Student: What is the target?

Tutor: It is a CRM domain-containing protein from Desulfobulbaceae, possibly just one domain of it.

Student: Here are the starting sequences.

Target: MTTKQKTLSSKQIRYLRSLGHHLVPVAMVGQHGMTKEVLDAVKAVLASHELIKVKIQNTASLERHEAAEALAAKTGAALVQVIGRSVLLFKANKDIRPDKRIALP

Nanobody binder: QVQLVESGGGLVQAGGSLRLSCTASGRTSDITLHAWFRQAPGKEREFLATVLVINGFIYYMDSVKGRFTISRDKGKNTVYLQMDSLKPEDTAVYYCTAYVHTPDGSEYWGQGTQVTVSS

Folding the sequences together gives this model.
Amino acid sequence: MTTKQKTLSSKQIRYLRSLGHHLVPVAMVGQHGMTKEVLDAVKAVLASHELIKVKIQNTASLERHEAAEALAAKTGAALVQVIGRSVLLFKANKDIRPDKRIALP
Amino acid sequence: QVQLVESGGGLVQAGGSLRLSCTASGRTSDITLHAWFRQAPGKEREFLATVLVINGFIYYMDSVKGRFTISRDKGKNTVYLQMDSLKPEDTAVYYCTAYVHTPDGSEYWGQGTQVTVSS
């Protein structure tokens, strides 16, 4: 059995990928890497959006999978997907109105 | 629903400046962030900058950082993109967006405004 927030089932991941397919990046990791500014931005967006996309620019020196895993860990989000240099993150937020929350299968 | 209207585009010589505006109407109180994008002919749409409504955090893509400034006038429901030191490669249609968090994934786009930078 998976733990609550950071371990998603295969079914849940597929569902979240389908929701995130059309999302565009709302934050990104640039040439200066995983700065406090970037982490704070991602945390701030996650506070109002449970599912977000973050881009890792080509000019960032970080390996994309390592950057994605570090980003998820440092923001408390689950890593849903890495496609190219786009990273899909999910973090459930019970402070959001129940009708606005993403209901996981 | 949210509607967005961009304005302020036009023709400018290299080194010049333009200020784009994006005015939101409709259910604007639900908006959580705005972003600017551009698309040059034959190229994919390019993310430029984000501003968060909640805390005012701003993030710029490296290619425009230092030349472009995003700002917001809450009272007018308007987001601005001040573009300085323009280059011919900045020629594109510029789009603003607004995001509302829903289970359906809600993003709204303006119609776009053309910016042409001549050399």
């Amino acid at each position: 059995m998976t733990t609550k927030q950071k371990t998603l089932s295969s079914k849940q991941i597929r569902y979240l990928r389908s929701l995130g397919h059309h999302l565009v990046p709302v934050a990104m990791v640039g040439q200066h890497g995983m700065t406090k500014e970037v982490l704070d931005a991602v945390k701030a967006v996650l506070a109002s959006h449970e599912l977000i996309k973050v881009k890792i620019q080509n000019t960032a020196s970080l390996e994309r999978h390592e950057a994605a895993e570090a980003l998820a860990a440092k923001t408390g989000a689950a890593l849903v997907q890495v496609i190219g240099r786009s990273v899909l993150l999910f973090k459930a937020n019970k402070d959001i109105r129940p009708d606005k929350r993403i209901a996981l299968p | 629903q949210v509607q967005l209207v961009e304005s302020g585009g036009g023709l400018v010589q290299a080194g010049g400046s333009l200020r784009l505006s994006c005015t939101a109407s409709g259910r604007t109180s639900d908006i959580t962030l705005h972003a600017w994008f551009r698309q040059a002919p034959g190229k994919e749409r390019e993310f430029l900058a984000t501003v968060l409504v909640i805390n005012g955090f701003i993030y710029y893509m490296d290619s425009v950082k230092g030349r472009f400034t995003i700002s917001r006038d809450k009272g007018k429901n308007t987001v601005y993109l001040q573009m300085d030191s323009l280059k011919p490669e900045d020629t594109a249609v510029y789009y603003c967006t607004a995001y509302v968090h829903t289970p359906d994934g809600s993003e709204y786009w303006g119609q776009g405004t053309q910016v042409t930078v001549s050399s």

Both are numbered sequentially, with no antibody scheme. Where is the site?

Tutor: It spans the target's loop from H22 to V26, the strand after it, the helix from E37 to S48 and residues around K100. The starting binder has no reliable placement there. Every structure and outcome here is computed, so each verdict reflects a prediction and not an assay.

Student: What does Y99F/H101Q/E107Q do in the binder's CDR3?

Tutor: Predicted affinity rises, and a defined complex appears. F99 rests against target V24 and V26. Q101 hydrogen-bonds to target E50 and the backbone of E50 and K100, and Q107 to the target backbone at H22 and V24. Glutamine's amide suits exposed backbone, though this mutant cannot divide the credit. All three are kept.

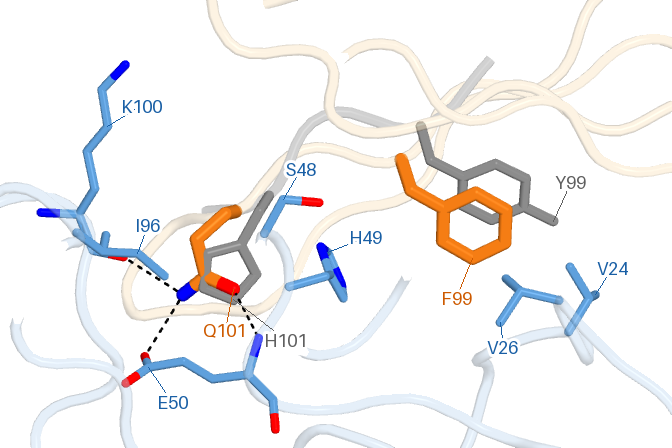
H101Q and Y99F near target V24, V26, H49, E50 and K100, with old side chains gray, new ones orange and target residues blue. The close-ups each come from a single predicted structure, whose polar contacts are dashed; a bond that most other predictions lack is treated as absent in the text.

Student: And L52V, in CDR2?

Tutor: It is predicted to bind much more tightly, and is kept. Valine touches target A44 and V45 as leucine does, while binder F47, F57 and Y59 gain contacts with target P25, D40 and V38, respectively. The shorter side chain probably lets its neighbors settle closer.

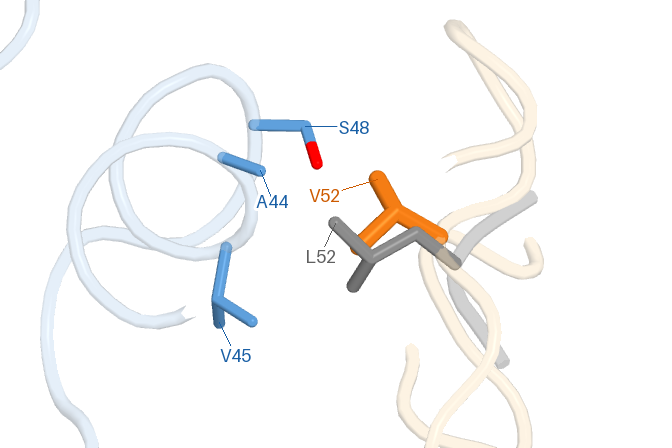
L52V beside target A44, V45 and S48.

Student: What about H34V/D104Y/S106L?

Tutor: That is a large predicted loss against the best design so far. Binder positions 34 and 106 have no lasting target contact either way, and 104 only grazes target L19. The added hydrophobic groups find no new partner, while binder T32 loses target S48, and F37 and F47 lose target P25.

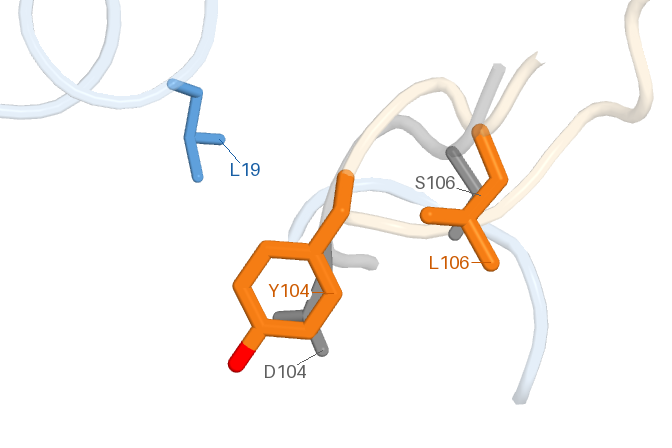
D104Y and S106L, with target L19.

Student: How does F99L/P103R/Q107H fare?

Tutor: It is a far poorer predicted binder. L99 keeps target H49 but loses V24 and V26, and H107 lacks glutamine's hydrogen bonds to the target backbone. R103 adds contact with target D99. The losses at 99 and 107 are plausible causes, though neither is isolated.

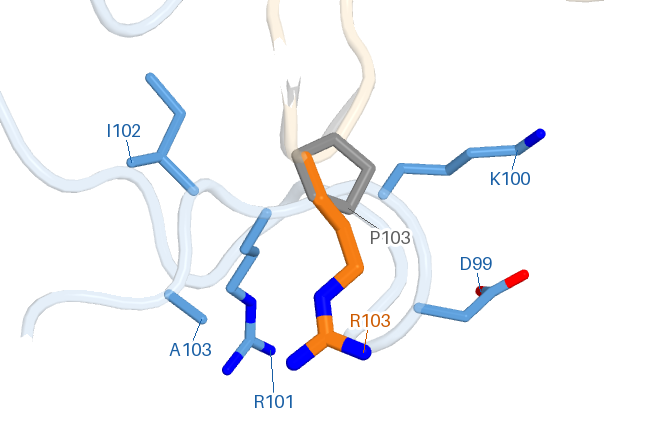
P103R beside target D99 through A103.

Student: What happens with T50M/T102Q/P103Y?

Tutor: Predicted affinity falls sharply. In CDR2, M50 reaches target A41 and V45 but gives up threonine's hydrogen bond to the target's V26 backbone, perhaps a poor trade. Q102 has no lasting contact, and Y103 meets target K100 as proline does.

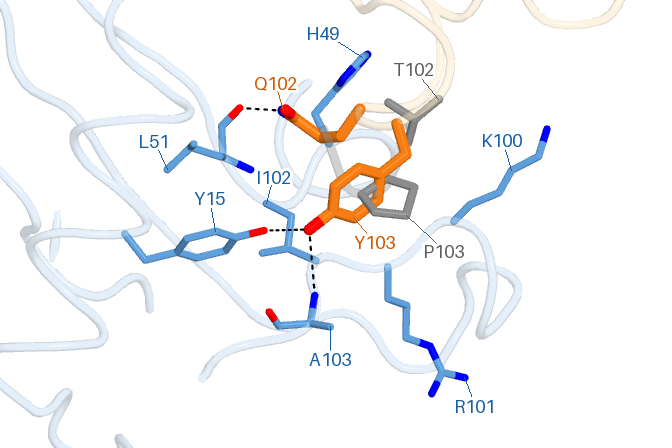
P103Y and T102Q near target Y15, H49 and K100 through A103.

Student: And T32D/G56D/G105V?

Tutor: This mutant is predicted to bind better and becomes the best design so far. In CDR1, D32 forms a salt bridge with target K100, while binder D30 loses its own. Glycine at 105 only brushes target L23, whereas valine nestles against L19, L23 and I102. D56 makes no lasting contact. Both the charge pairing and the hydrophobic filling may contribute.

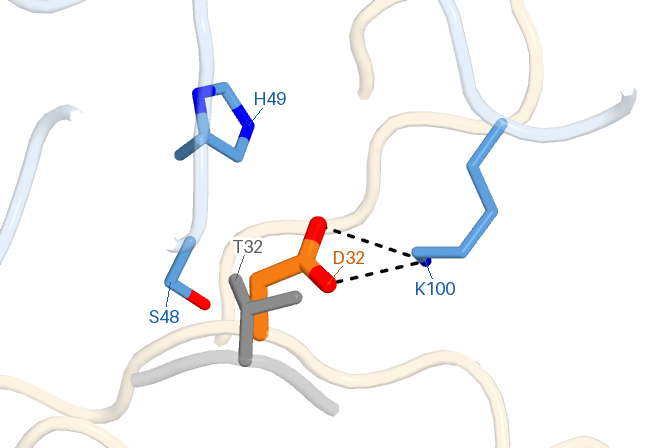
T32D beside target S48, H49 and K100.

Student: What does F57Y/F99L/V100I do?

Tutor: It is predicted to bind far more weakly. Y57 adds target D40 to its contacts with A41 and A44, and I100 skims target H49 as valine does. L99 leaves target L23, V24 and V26 for H49, and binder Q107 loses its bond to the target's H22 backbone. Leucine seems unable to cover the ring's patch, but may not be the only problem.

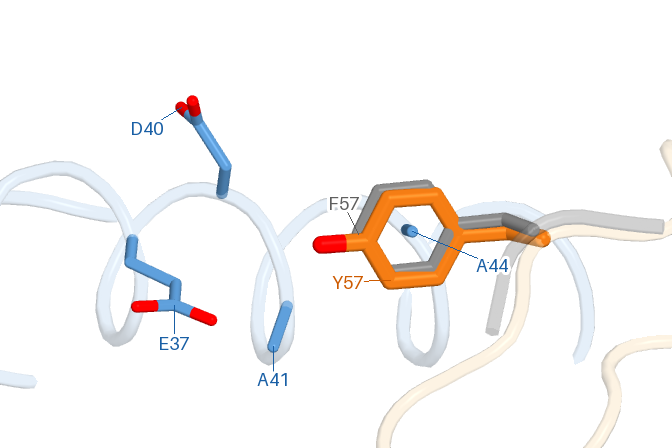
F57Y beside target E37, D40, A41 and A44.

Student: What about D30S/Y59R?

Tutor: The predicted loss is large, and the binder can no longer be placed reliably. In the best design so far, D30 makes a backbone hydrogen bond with target K100, while Y59 lies against target A27 and A41 and bonds to the M28 backbone. Arginine may suit those small nonpolar residues poorly.

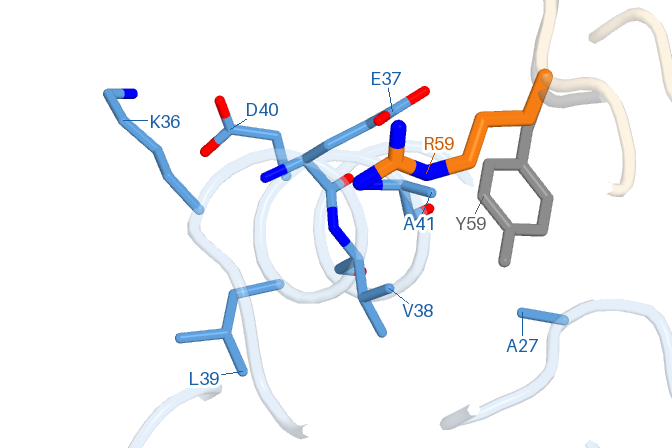
Y59R, overlaid on the earlier design's pose, near target A27 and K36 through A41.

Student: How about L33P/V52L/Q101M?

Tutor: Predicted affinity drops steeply, leaving no trustworthy complex. Proline replaces the leucine against target V45 and H49 and could distort CDR1. V52L undoes an earlier predicted gain, and methionine cannot reproduce Q101's side-chain hydrogen bonds around target E50. Any could matter.

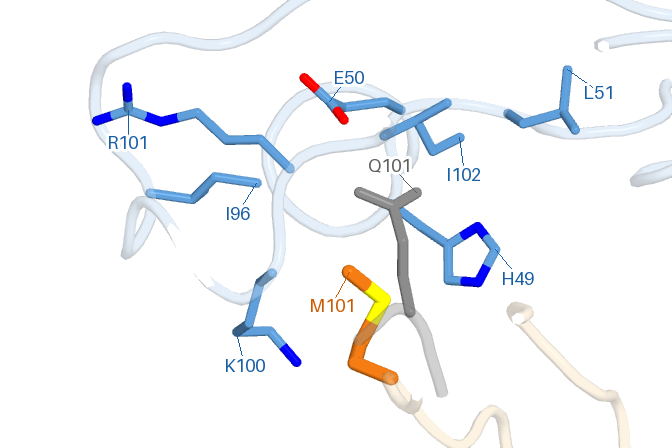
Q101M, overlaid on the earlier design's pose, near target H49, E50, L51 and K100.

Student: And D32N/F57Y/F99L?

Tutor: It is predicted to bind much worse, with its position unresolved. Asparagine lacks the charge that pairs D32 with target K100. The other two replacements alter rings that touch the target's helix and loop, and both appear in an earlier losing mutant, so charge alone cannot be blamed.

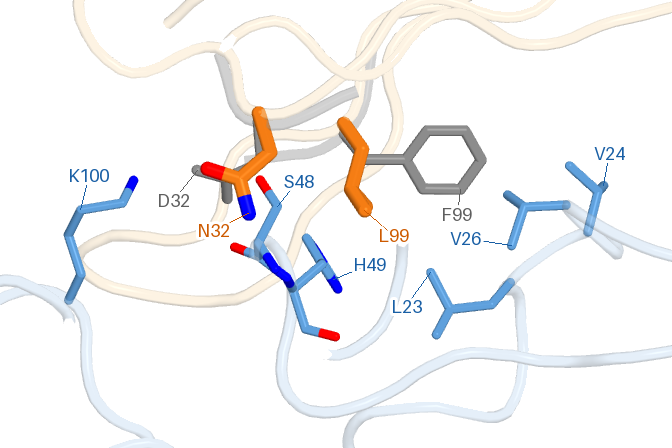
D32N and F99L, overlaid on the earlier design's pose, with target L23, V24, V26, S48, H49 and K100.

Student: What comes of D32I/Y59W/V105G?

Tutor: A large predicted loss, with no dependable binding arrangement. It removes the charge facing target K100, enlarges the ring beside target A27 and A41, and strips away the side chain touching target L19, L23 and I102. Their effects cannot be separated.

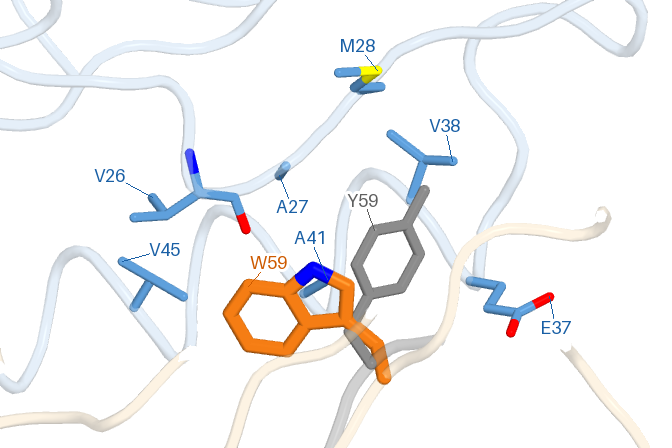
Y59W, overlaid on the earlier design's pose, near target A27, M28, V38 and A41.

Student: What about L33R/F57I/F99Y?

Tutor: This is a much poorer predicted binder, and its placement is uncertain. It puts a charge where L33 meets target V45, removes the ring against target A41 and A44, and adds a hydroxyl by target L23, V24 and V26. Each could upset a nonpolar contact.

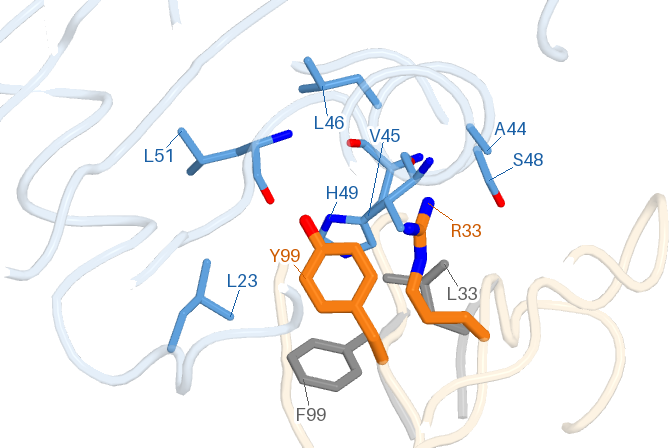
L33R and F99Y, overlaid on the earlier design's pose, near target L23, V45, S48 and H49.

Student: What does T50D do alone?

Tutor: Predicted affinity falls a long way. Threonine touches target V26 and hydrogen-bonds to its backbone, whereas aspartate only grazes V26 and V45. Binder D32, L33 and Y59 also lose contacts. Methionine lacks that bond too, suggesting that this spot favors a small hydroxyl-bearing side chain.

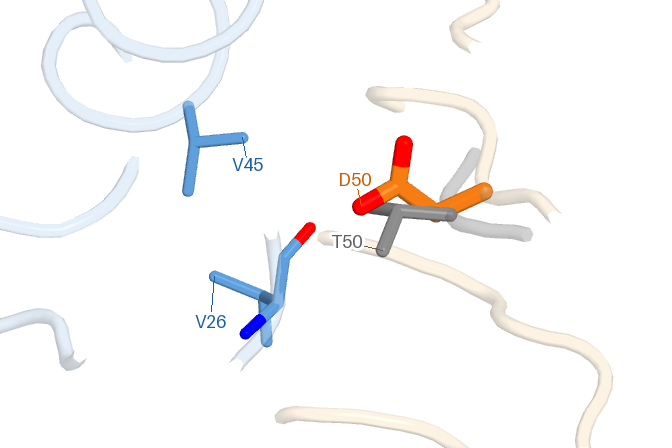
T50D beside target V26 and V45.

Student: And V52I/Y59W/P103N?

Tutor: It is predicted to bind far more weakly, with no settled placement. P103 has no lasting target contact to lose, but the other replacements add bulk against target A44 and V45, and A27 and A41. Crowding is plausible, given valine's advantage over leucine at 52.

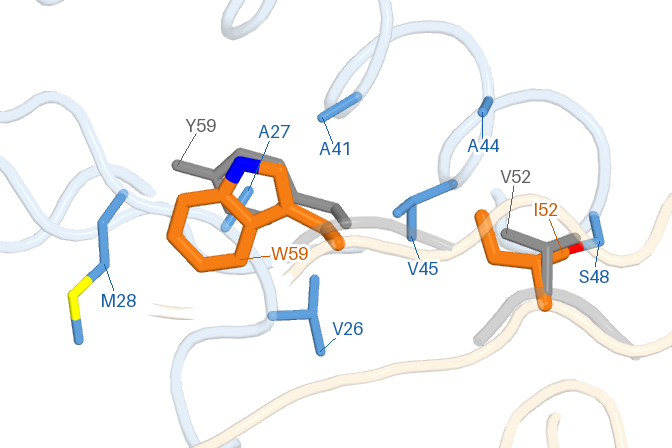
Y59W and V52I, overlaid on the earlier design's pose, near target A27, M28, A41, A44 and V45.

Student: How does V100I fare alone?

Tutor: It brings a large predicted loss. Both side chains just skim target H49, and binder D32 loses some contact with target S48, which hardly explains so much. The result does show that V100I could have contributed to the F57Y/F99L/V100I outcome.

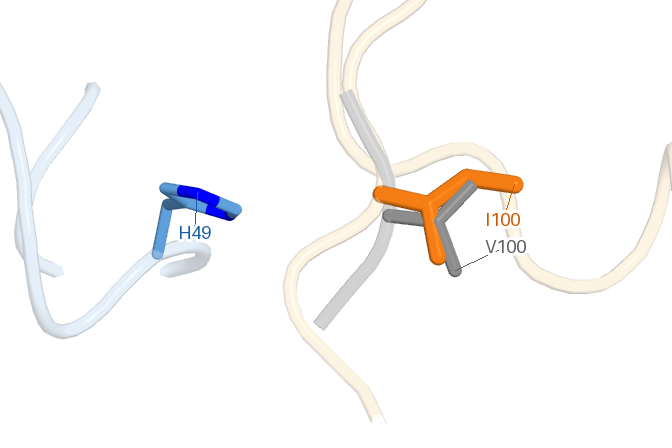
V100I beside target H49.

Student: What about N55D/P103R?

Tutor: Predicted affinity rises, and both are kept. Position 55 makes no lasting contact either way. Unlike proline, R103 brushes target Y15, L19, D99 and R101 through A103, and binder Q101 gains a hydrogen bond to the target's L51 backbone. Neither replacement is isolated, and P103R also appears in a losing mutant, so context seems to matter.

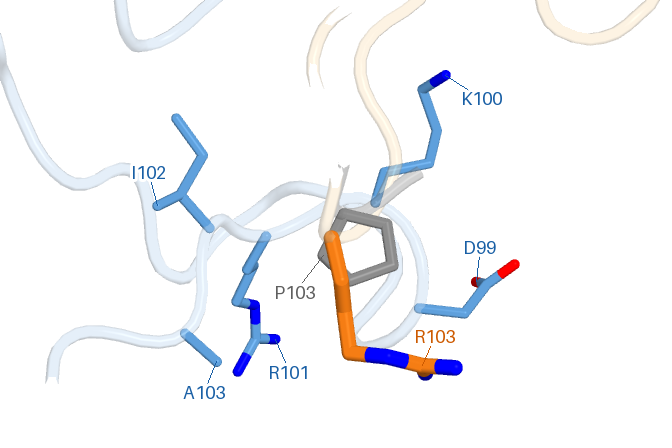
P103R with target D99, K100, R101, I102 and A103.

Student: And Q101Y/D104W/S106Q?

Tutor: That is predicted to bind far worse, with no credible placement. D104 and S106 only graze target L19 and H22, but Q101 bonds to target E50 and the backbone of E50, L51 and K100. A bulky ring probably cannot reproduce that network.

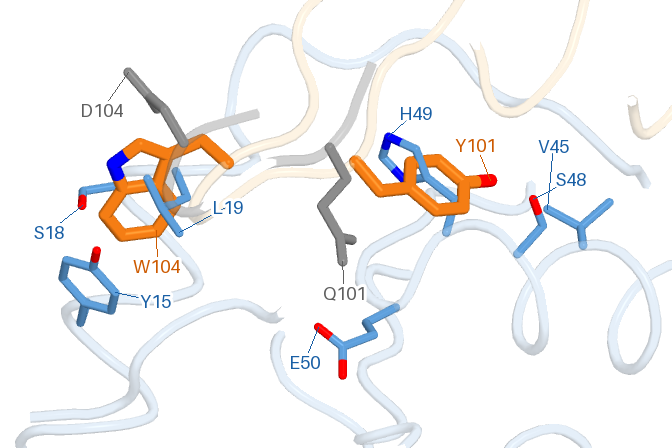
Q101Y and D104W, overlaid on the earlier design's pose, near target Y15, L19, H49 and E50.

Student: What does F99Y do alone?

Tutor: Predicted affinity falls sharply. Tyrosine keeps target L23 and V26, adds H49, and trades nonpolar contact with V24 for a hydrogen bond to its backbone. Meanwhile, binder Q107 loses target L23 and its bond to the H22 backbone. The hydroxyl seems to disturb more than it adds.

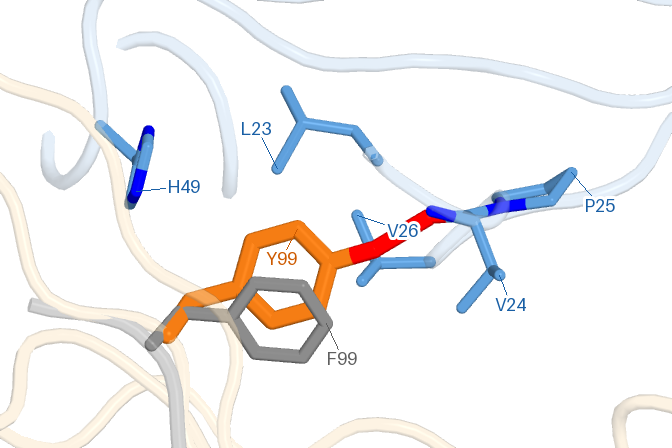
F99Y beside target L23 through V26 and H49.

Student: Which design is best overall?

Tutor: It is T32D/L52V/N55D/G56D/Y99F/H101Q/P103R/G105V/E107Q, a far better predicted binder than the start, with a confidently modelled interface.

Final sequence: QVQLVESGGGLVQAGGSLRLSCTASGRTSDIDLHAWFRQAPGKEREFLATVVVIDDFIYYMDSVKGRFTISRDKGKNTVYLQMDSLKPEDTAVYYCTAFVQTRDVSQYWGQGTQVTVSS

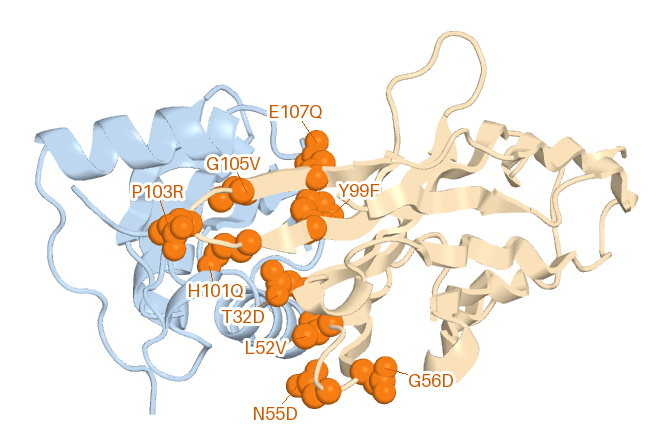
The whole final complex, with the target pale blue, the binder pale orange and side chains that differ from the start as orange spheres.

Student: So what does this target want from a binder?

Tutor: The predictions favor nonpolar cover for the target's L19 to M28 region, from binder F99, V105 and the framework's F37, F47 and W109. Against the target's helix, they favor compact V52, with L33, F57 and Y59 alongside. Binder T50, Q101 and Q107 supply uncharged polar groups for the target's backbone, while acidic D30 and D32 pair with target R97 and K100.

Single replacements give the firmest guidance: the predictions disfavor leucine at binder position 52, aspartate at 50, tyrosine at 99 and isoleucine at 100. Combined replacements also suggest avoiding leucine at 99, extra bulk at 59, and losing the charge at 32 or the amide at 101.